Nanobody variants against a bacterial polyhydroxyalkanoic acid system protein

The target, a bacterial polyhydroxyalkanoic acid system protein: MGMMKFDIPHSLPKEEVKQRVDQLLQYWGGKYGVKADWQGEGAKIVGKVMGIQMDASFVITDKAVEGEGTDPGMLLRGQAKSYLQKKFGSVLDPSKSLDQVKSSLD

The starting nanobody: QVQLVESGGGMVQPGGSLRLSCAASGFTSGIIGMSWVRRAPGKGPEWVSTIFVESGSTSYADSVKGRFTISRDNAKNTLYLQMNSLKPEDTALYYCTALAFVPDDDYSDADIYWGQGTQVTVSS

Predicted complex (target, then binder):
Amino acid sequence: MGMMKFDIPHSLPKEEVKQRVDQLLQYWGGKYGVKADWQGEGAKIVGKVMGIQMDASFVITDKAVEGEGTDPGMLLRGQAKSYLQKKFGSVLDPSKSLDQVKSSLD
Amino acid sequence: QVQLVESGGGMVQPGGSLRLSCAASGFTSGIIGMSWVRRAPGKGPEWVSTIFVESGSTSYADSVKGRFTISRDNAKNTLYLQMNSLKPEDTALYYCTALAFVPDDDYSDADIYWGQGTQVTVSS
Repeated sequence: MGMMKFDIPHSLPKEEVKQRVDQLLQYWGGKYGVKADWQGEGAKIVGKVMGIQMDASFVITDKAVEGEGTDPGMLLRGQAKSYLQKKFGSVLDPSKSLDQVKSSLD
Repeated sequence: QVQLVESGGGMVQPGGSLRLSCAASGFTSGIIGMSWVRRAPGKGPEWVSTIFVESGSTSYADSVKGRFTISRDNAKNTLYLQMNSLKPEDTALYYCTALAFVPDDDYSDADIYWGQGTQVTVSS
């Protein structure tokens, strides 16, 4: 399957972005059984969700989380992008504390 | 309300065939993929096969490759599992599952949905 690109703006220090995004990666690990590996300010996510290989990679920049992930195809791509924007947007919301981020992922 | 309803299970002798069906209803948001998962007596869940809904790509557990075929009728929203050359170790409760976006307006999550299962028994 192909890859779709995503770009999620943020207004936080990169260190804080990494902490918040790590909570999202833990949530995905628990819910779907995927594994995430950090390398600096980049990460890779790999795993099979119900036998479907799901891959993603991204990097945290000063202004955004930029990356790519498994493209579900033309009909679902819009829903998948909206999902990613909602999940990342929620953990990157500057009005939330890290504790609020953690509680929102349940 | 989303539902997955399996049918087609039964008793069959070794070497026989069965075709399982799973009717999906109530999915107003997109289904990403559908799977068959089985539970043999005294064992945990074992993934059997998956179909990715849009591409039609399929995958199988090694234990069933060459014997089982997953397919889907998009018009009827029905998943199938054709099971050939059945063995006693294929005896299990077979579940239909789906990974789908939550049917709210916001696509706030994606969940795994399960049916109730249909029993397959392979015995002499």

The site combines a largely hydrophobic stretch of target strand and loop, V49 to M54, with helices bearing K31, Y32 and residues from M74 to K87. The nanobody's CDR1, CDR2 and framework gather around target M50, while CDR3 also reaches across the helices. Numbering is sequential along each chain, with no antibody scheme applied. All structures and effects here are predicted, and none comes from a measurement.

The first round makes the binder mutation T50→L in CDR2, which is computed to be unfavorable. Threonine hydrogen-bonds to the backbone of target M50 and rests against target G51 and I52. Leucine keeps only the I52 contact, and the missing hydroxyl is a likely cost. The starting design remains the incumbent, the best so far.

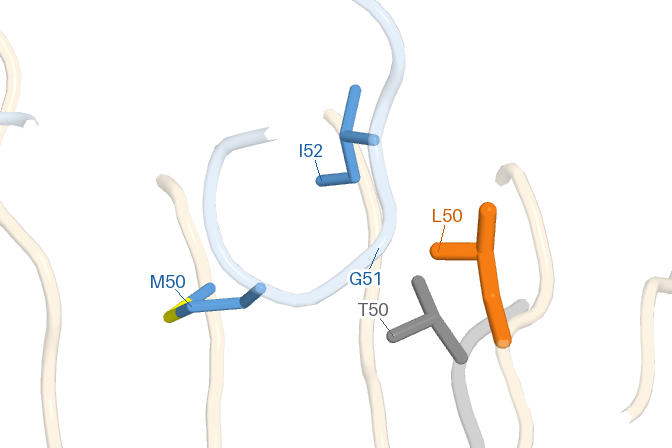
T50→L beside target M50, G51 and I52, with the old side chain gray, the new one orange and the target's residues blue. Only one of the repeated predictions is pictured each time, with dashes for its possible hydrogen bonds; only those that persist from model to model count as bonds in the text.

Next, G33→L in CDR1 comes out neutral and is set aside. Leucine leans on target M50 and I52, which glycine only grazes, but binder S35 loses its hydrogen bond to the target M50 backbone. The effects may cancel.

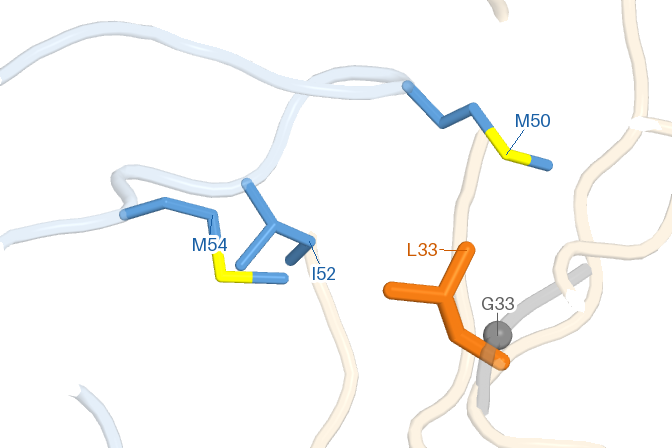
G33→L with target M50, I52 and M54.

T97→I in CDR3 is also computed to be neutral. Isoleucine turns a glancing contact with target M50 into a fuller hydrophobic one, which is not enough to displace the incumbent.

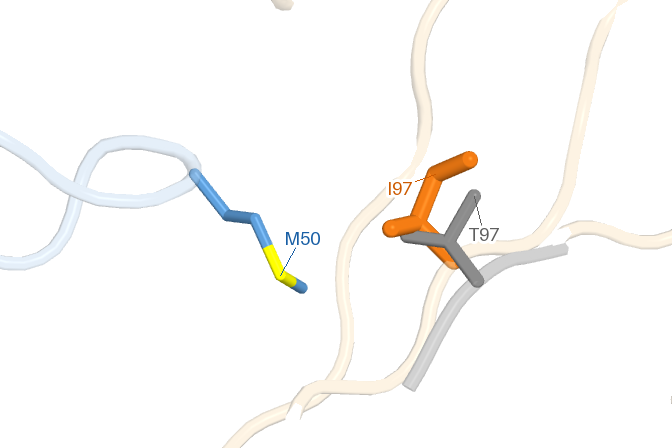
T97→I next to target M50.

A110→L in CDR3 is computed to be favorable and gives a new incumbent. The residue keeps its backbone hydrogen bonds to target K31 and Y32, and now reaches the rings of target Y32 and Y83. Covering those aromatic surfaces plausibly outweighs the hydrogen bonds lost from binder G30 to target Q79 and from binder E54 to target L76.

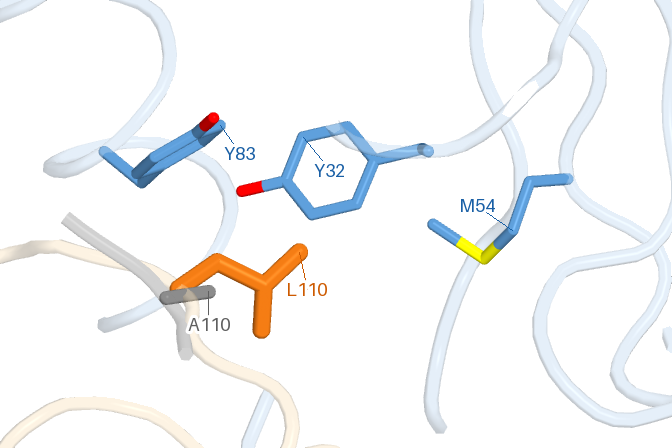
A110→L among target Y32, M54 and Y83.

On that background, L99→F in CDR3 makes no appreciable difference, so leucine stays. It already lies against target V49 and I52. Phenylalanine adds target Y32 and M54, and the contacts do not explain why this brings no gain.

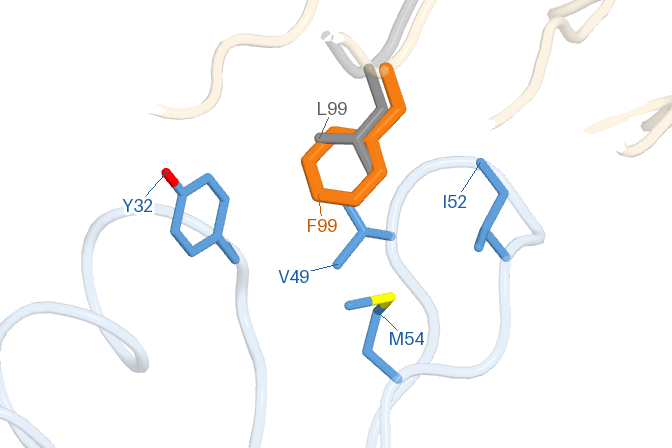
L99→F with target Y32, V49, I52 and M54.

The CDR3 mutation F101→K is computed to be strongly unfavorable. Phenylalanine sits along a target helix at Q79, A80 and Y83, whereas the lysine variant cannot be placed reliably on the target. A flexible, charged chain is presumably a poor substitute for a ring covering that surface.

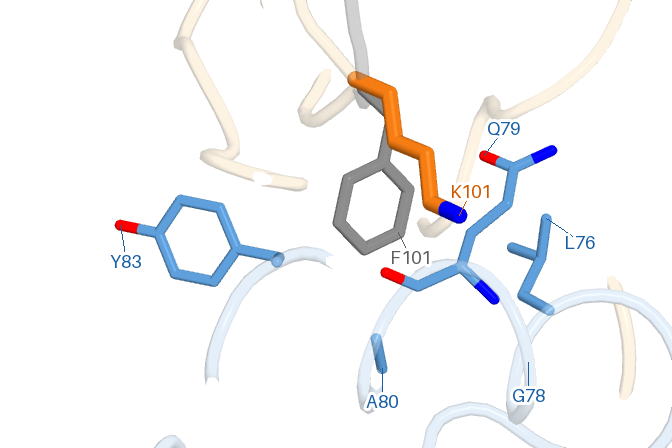
F101→K, laid onto the earlier design's pose, near target Q79, A80 and Y83.

For S35→W in CDR1, the computed effect is unfavorable. Tryptophan presses against target M50 and I52 but gives up serine's hydrogen bond to the M50 backbone. Binder T97 also loses touch with target M50, and binder L99 with target V49, which suggests crowding.

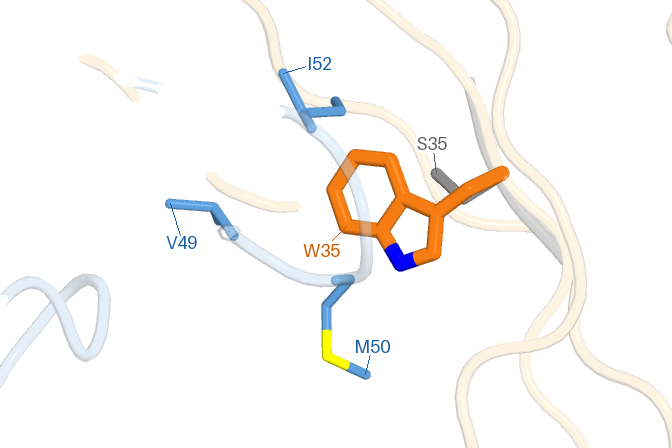
S35→W beside target V49, M50 and I52.

I32→A, also in CDR1, is computed to be unfavorable. Isoleucine nestles against target P72 and L76, while alanine scarcely reaches L76. The shorter side chain probably leaves this hydrophobic patch uncovered.

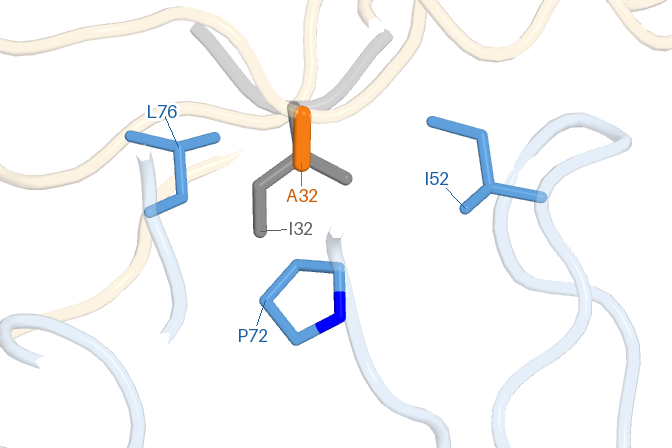
I32→A with target I52, P72 and L76.

The next round, S108→Y in CDR3, is computed to be favorable, and the mutation joins L110 in the incumbent. Serine only skims target Q79 and Y83. Tyrosine settles against Q79, and the backbone of binder G30 regains its hydrogen bond to that residue. The broad ring may help hold the glutamine in place.

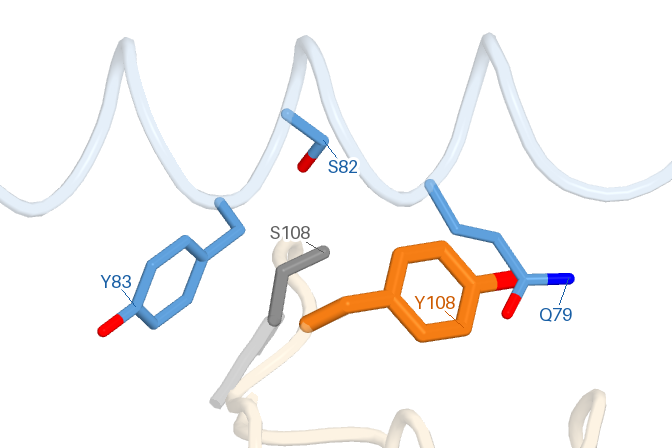
S108→Y near target Q79, S82 and Y83.

I32→Y comes out level with the incumbent and is not kept. Tyrosine preserves the contacts with target P72 and L76 and extends to target I52 and M54. Binder D109 gains a salt bridge to target K31, but the binder G30 hydrogen bond goes, as does the contact of binder I112 with target Y32. It looks like an even trade.

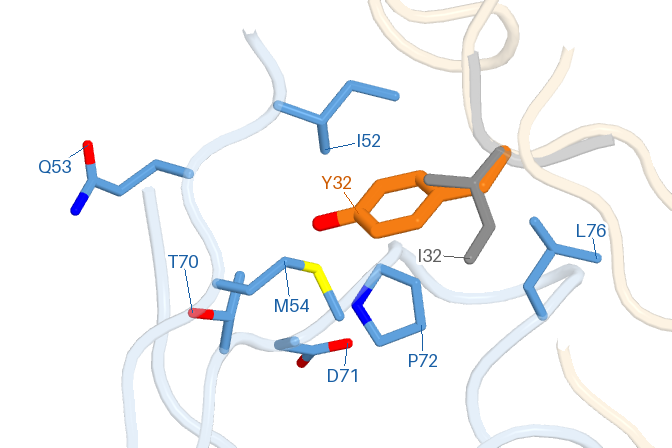
Binder I32→Y among target I52, M54, P72 and L76.

T50→Y is computed to be unfavorable. The ring meets target G51 and I52, but the hydrogen bond to the target M50 backbone disappears, as it does with leucine. Tyrosine's own hydroxyl probably lies too far out to stand in for threonine's.

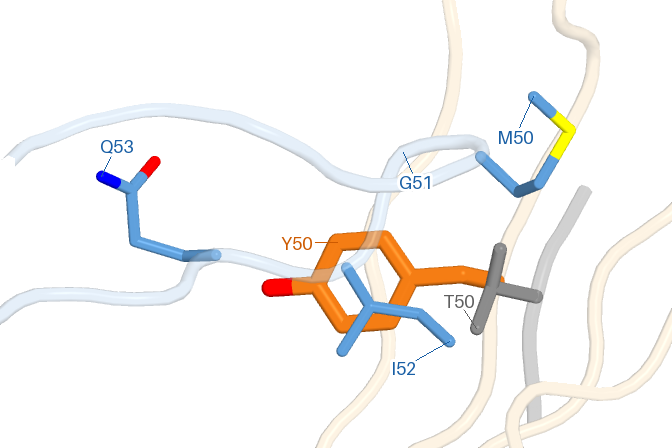
T50→Y beside target M50, G51 and I52.

With L110→M, the prediction is essentially unchanged, and leucine is retained. Methionine makes the same backbone hydrogen bonds and likewise covers target Y32 and Y83, so either of these longer hydrophobic chains seems to serve.

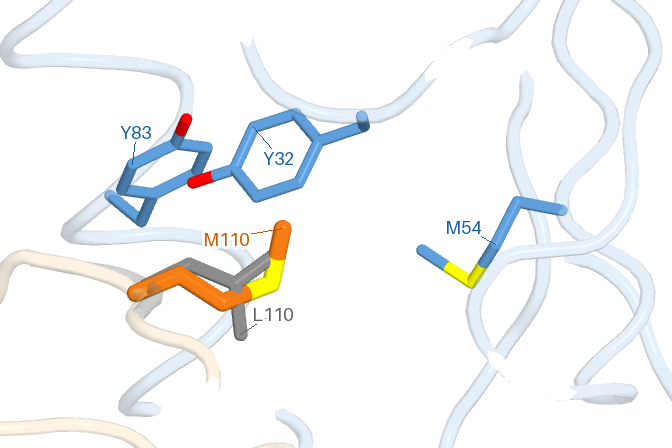
L110→M with target Y32, M54 and Y83.

G30→M in CDR1 is computed to be neutral and is left behind. The backbone hydrogen bond to target Q79 is lost, and methionine merely brushes target L76. That bond apparently contributes little.

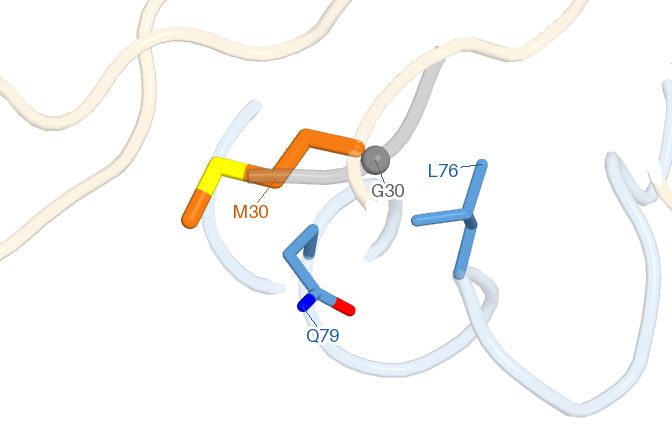
G30→M near target L76 and Q79.

L99→F returns, now alongside binder Y108, and is again neutral. The ring once more adds target Y32 and M54 to leucine's contacts. Losing the binder G30 hydrogen bond and the close fit of binder S35 against target M50 may offset this. The incumbent stands.

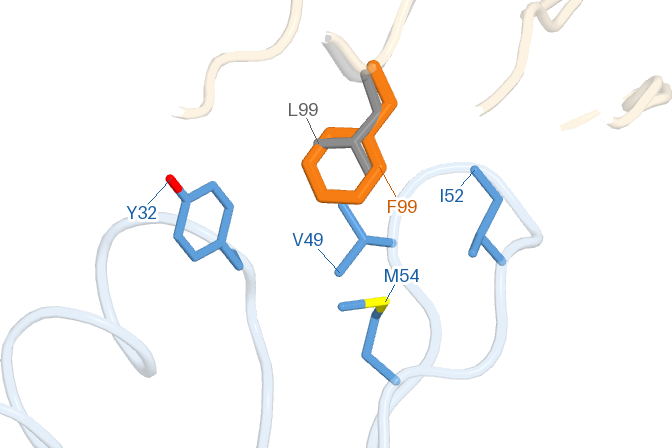
L99→F among target Y32, V49, I52 and M54.

F52→I in CDR2 is computed to be favorable and is carried forward. Both side chains lie against target M1 and I52, so the contacts leave the gain unexplained. The smaller, branched chain may simply fit more comfortably.

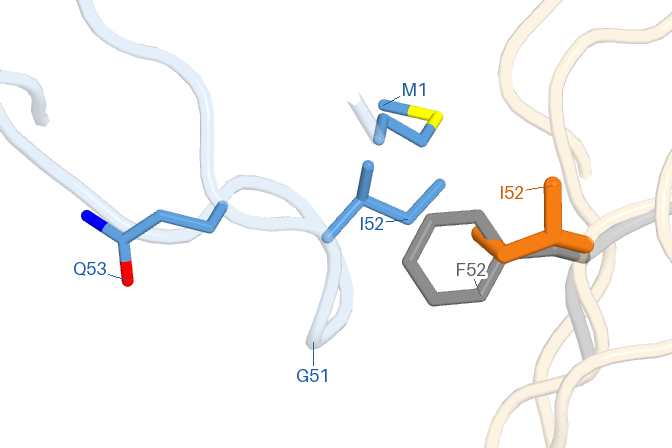
Binder F52→I beside target M1 and I52.

Tried on this new incumbent, G30→M has a neutral computed effect, and glycine stays. Neither residue makes more than faint contact near target L76. Elsewhere, binder F101 picks up target L76, while binder D109 loses its salt bridge to target K87.

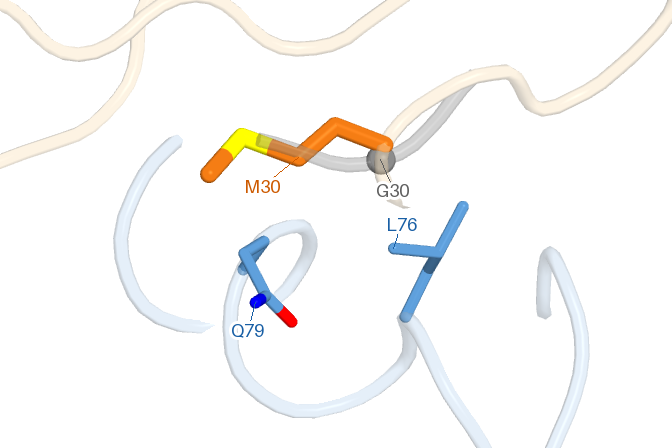
G30→M with target L76 and Q79.

E54→S in CDR2 is computed to be neutral and is not adopted. Glutamate lies along target G73 and L75 and hydrogen-bonds to the backbone of target M74 and L75. Serine only just reaches target P72, and binder D109 again loses its salt bridge to target K87. Why these losses cost so little is unclear.

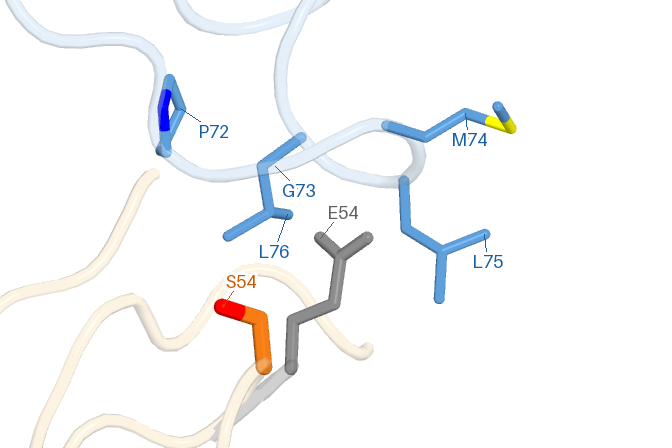
E54→S beside target P72, G73, M74 and L75.

The best design overall carries A110→L, S108→Y and F52→I. It is computed to be far more favorable than the start, and its interface is predicted with confidence.

Its sequence: QVQLVESGGGMVQPGGSLRLSCAASGFTSGIIGMSWVRRAPGKGPEWVSTIIVESGSTSYADSVKGRFTISRDNAKNTLYLQMNSLKPEDTALYYCTALAFVPDDDYYDLDIYWGQGTQVTVSS

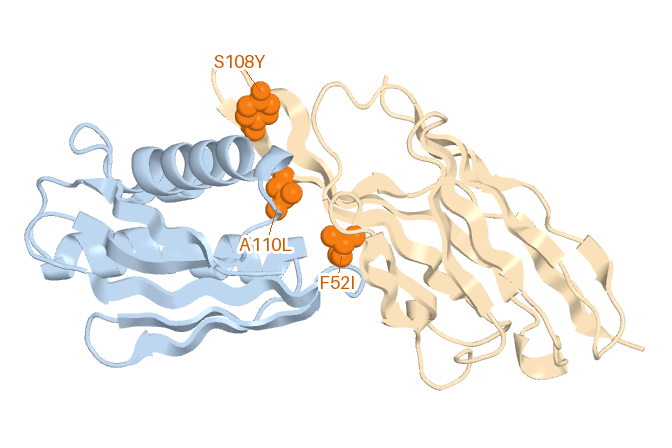
The final complex, with the target pale blue, the binder pale orange and the side chains that differ from the start as orange spheres.

The predictions favor a binder that covers the target's helices with substantial nonpolar or aromatic side chains. That means phenylalanine at binder position 101 against target Q79, A80 and Y83, leucine or methionine at 110 against target Y32 and Y83, and tyrosine at 108 against target Q79. Binder position 32 suits isoleucine or tyrosine over target P72 and L76. In the final model, binder D104, D109 and D111 pair with target K86, K87 and K31 respectively, although no mutation tests these acids directly.

Around target M50, the predictions prefer small hydroxyl side chains, binder S35 and T50, that can hydrogen-bond to its backbone. Nearby, they prefer isoleucine to phenylalanine at binder position 52. The larger residues tried at binder positions 30, 33, 97 and 99 offer no computed advantage. The binder changes to avoid, by these predictions, are bulky replacements at 35 or 50, trimming 32 to alanine and, above all, lysine in place of the ring at 101.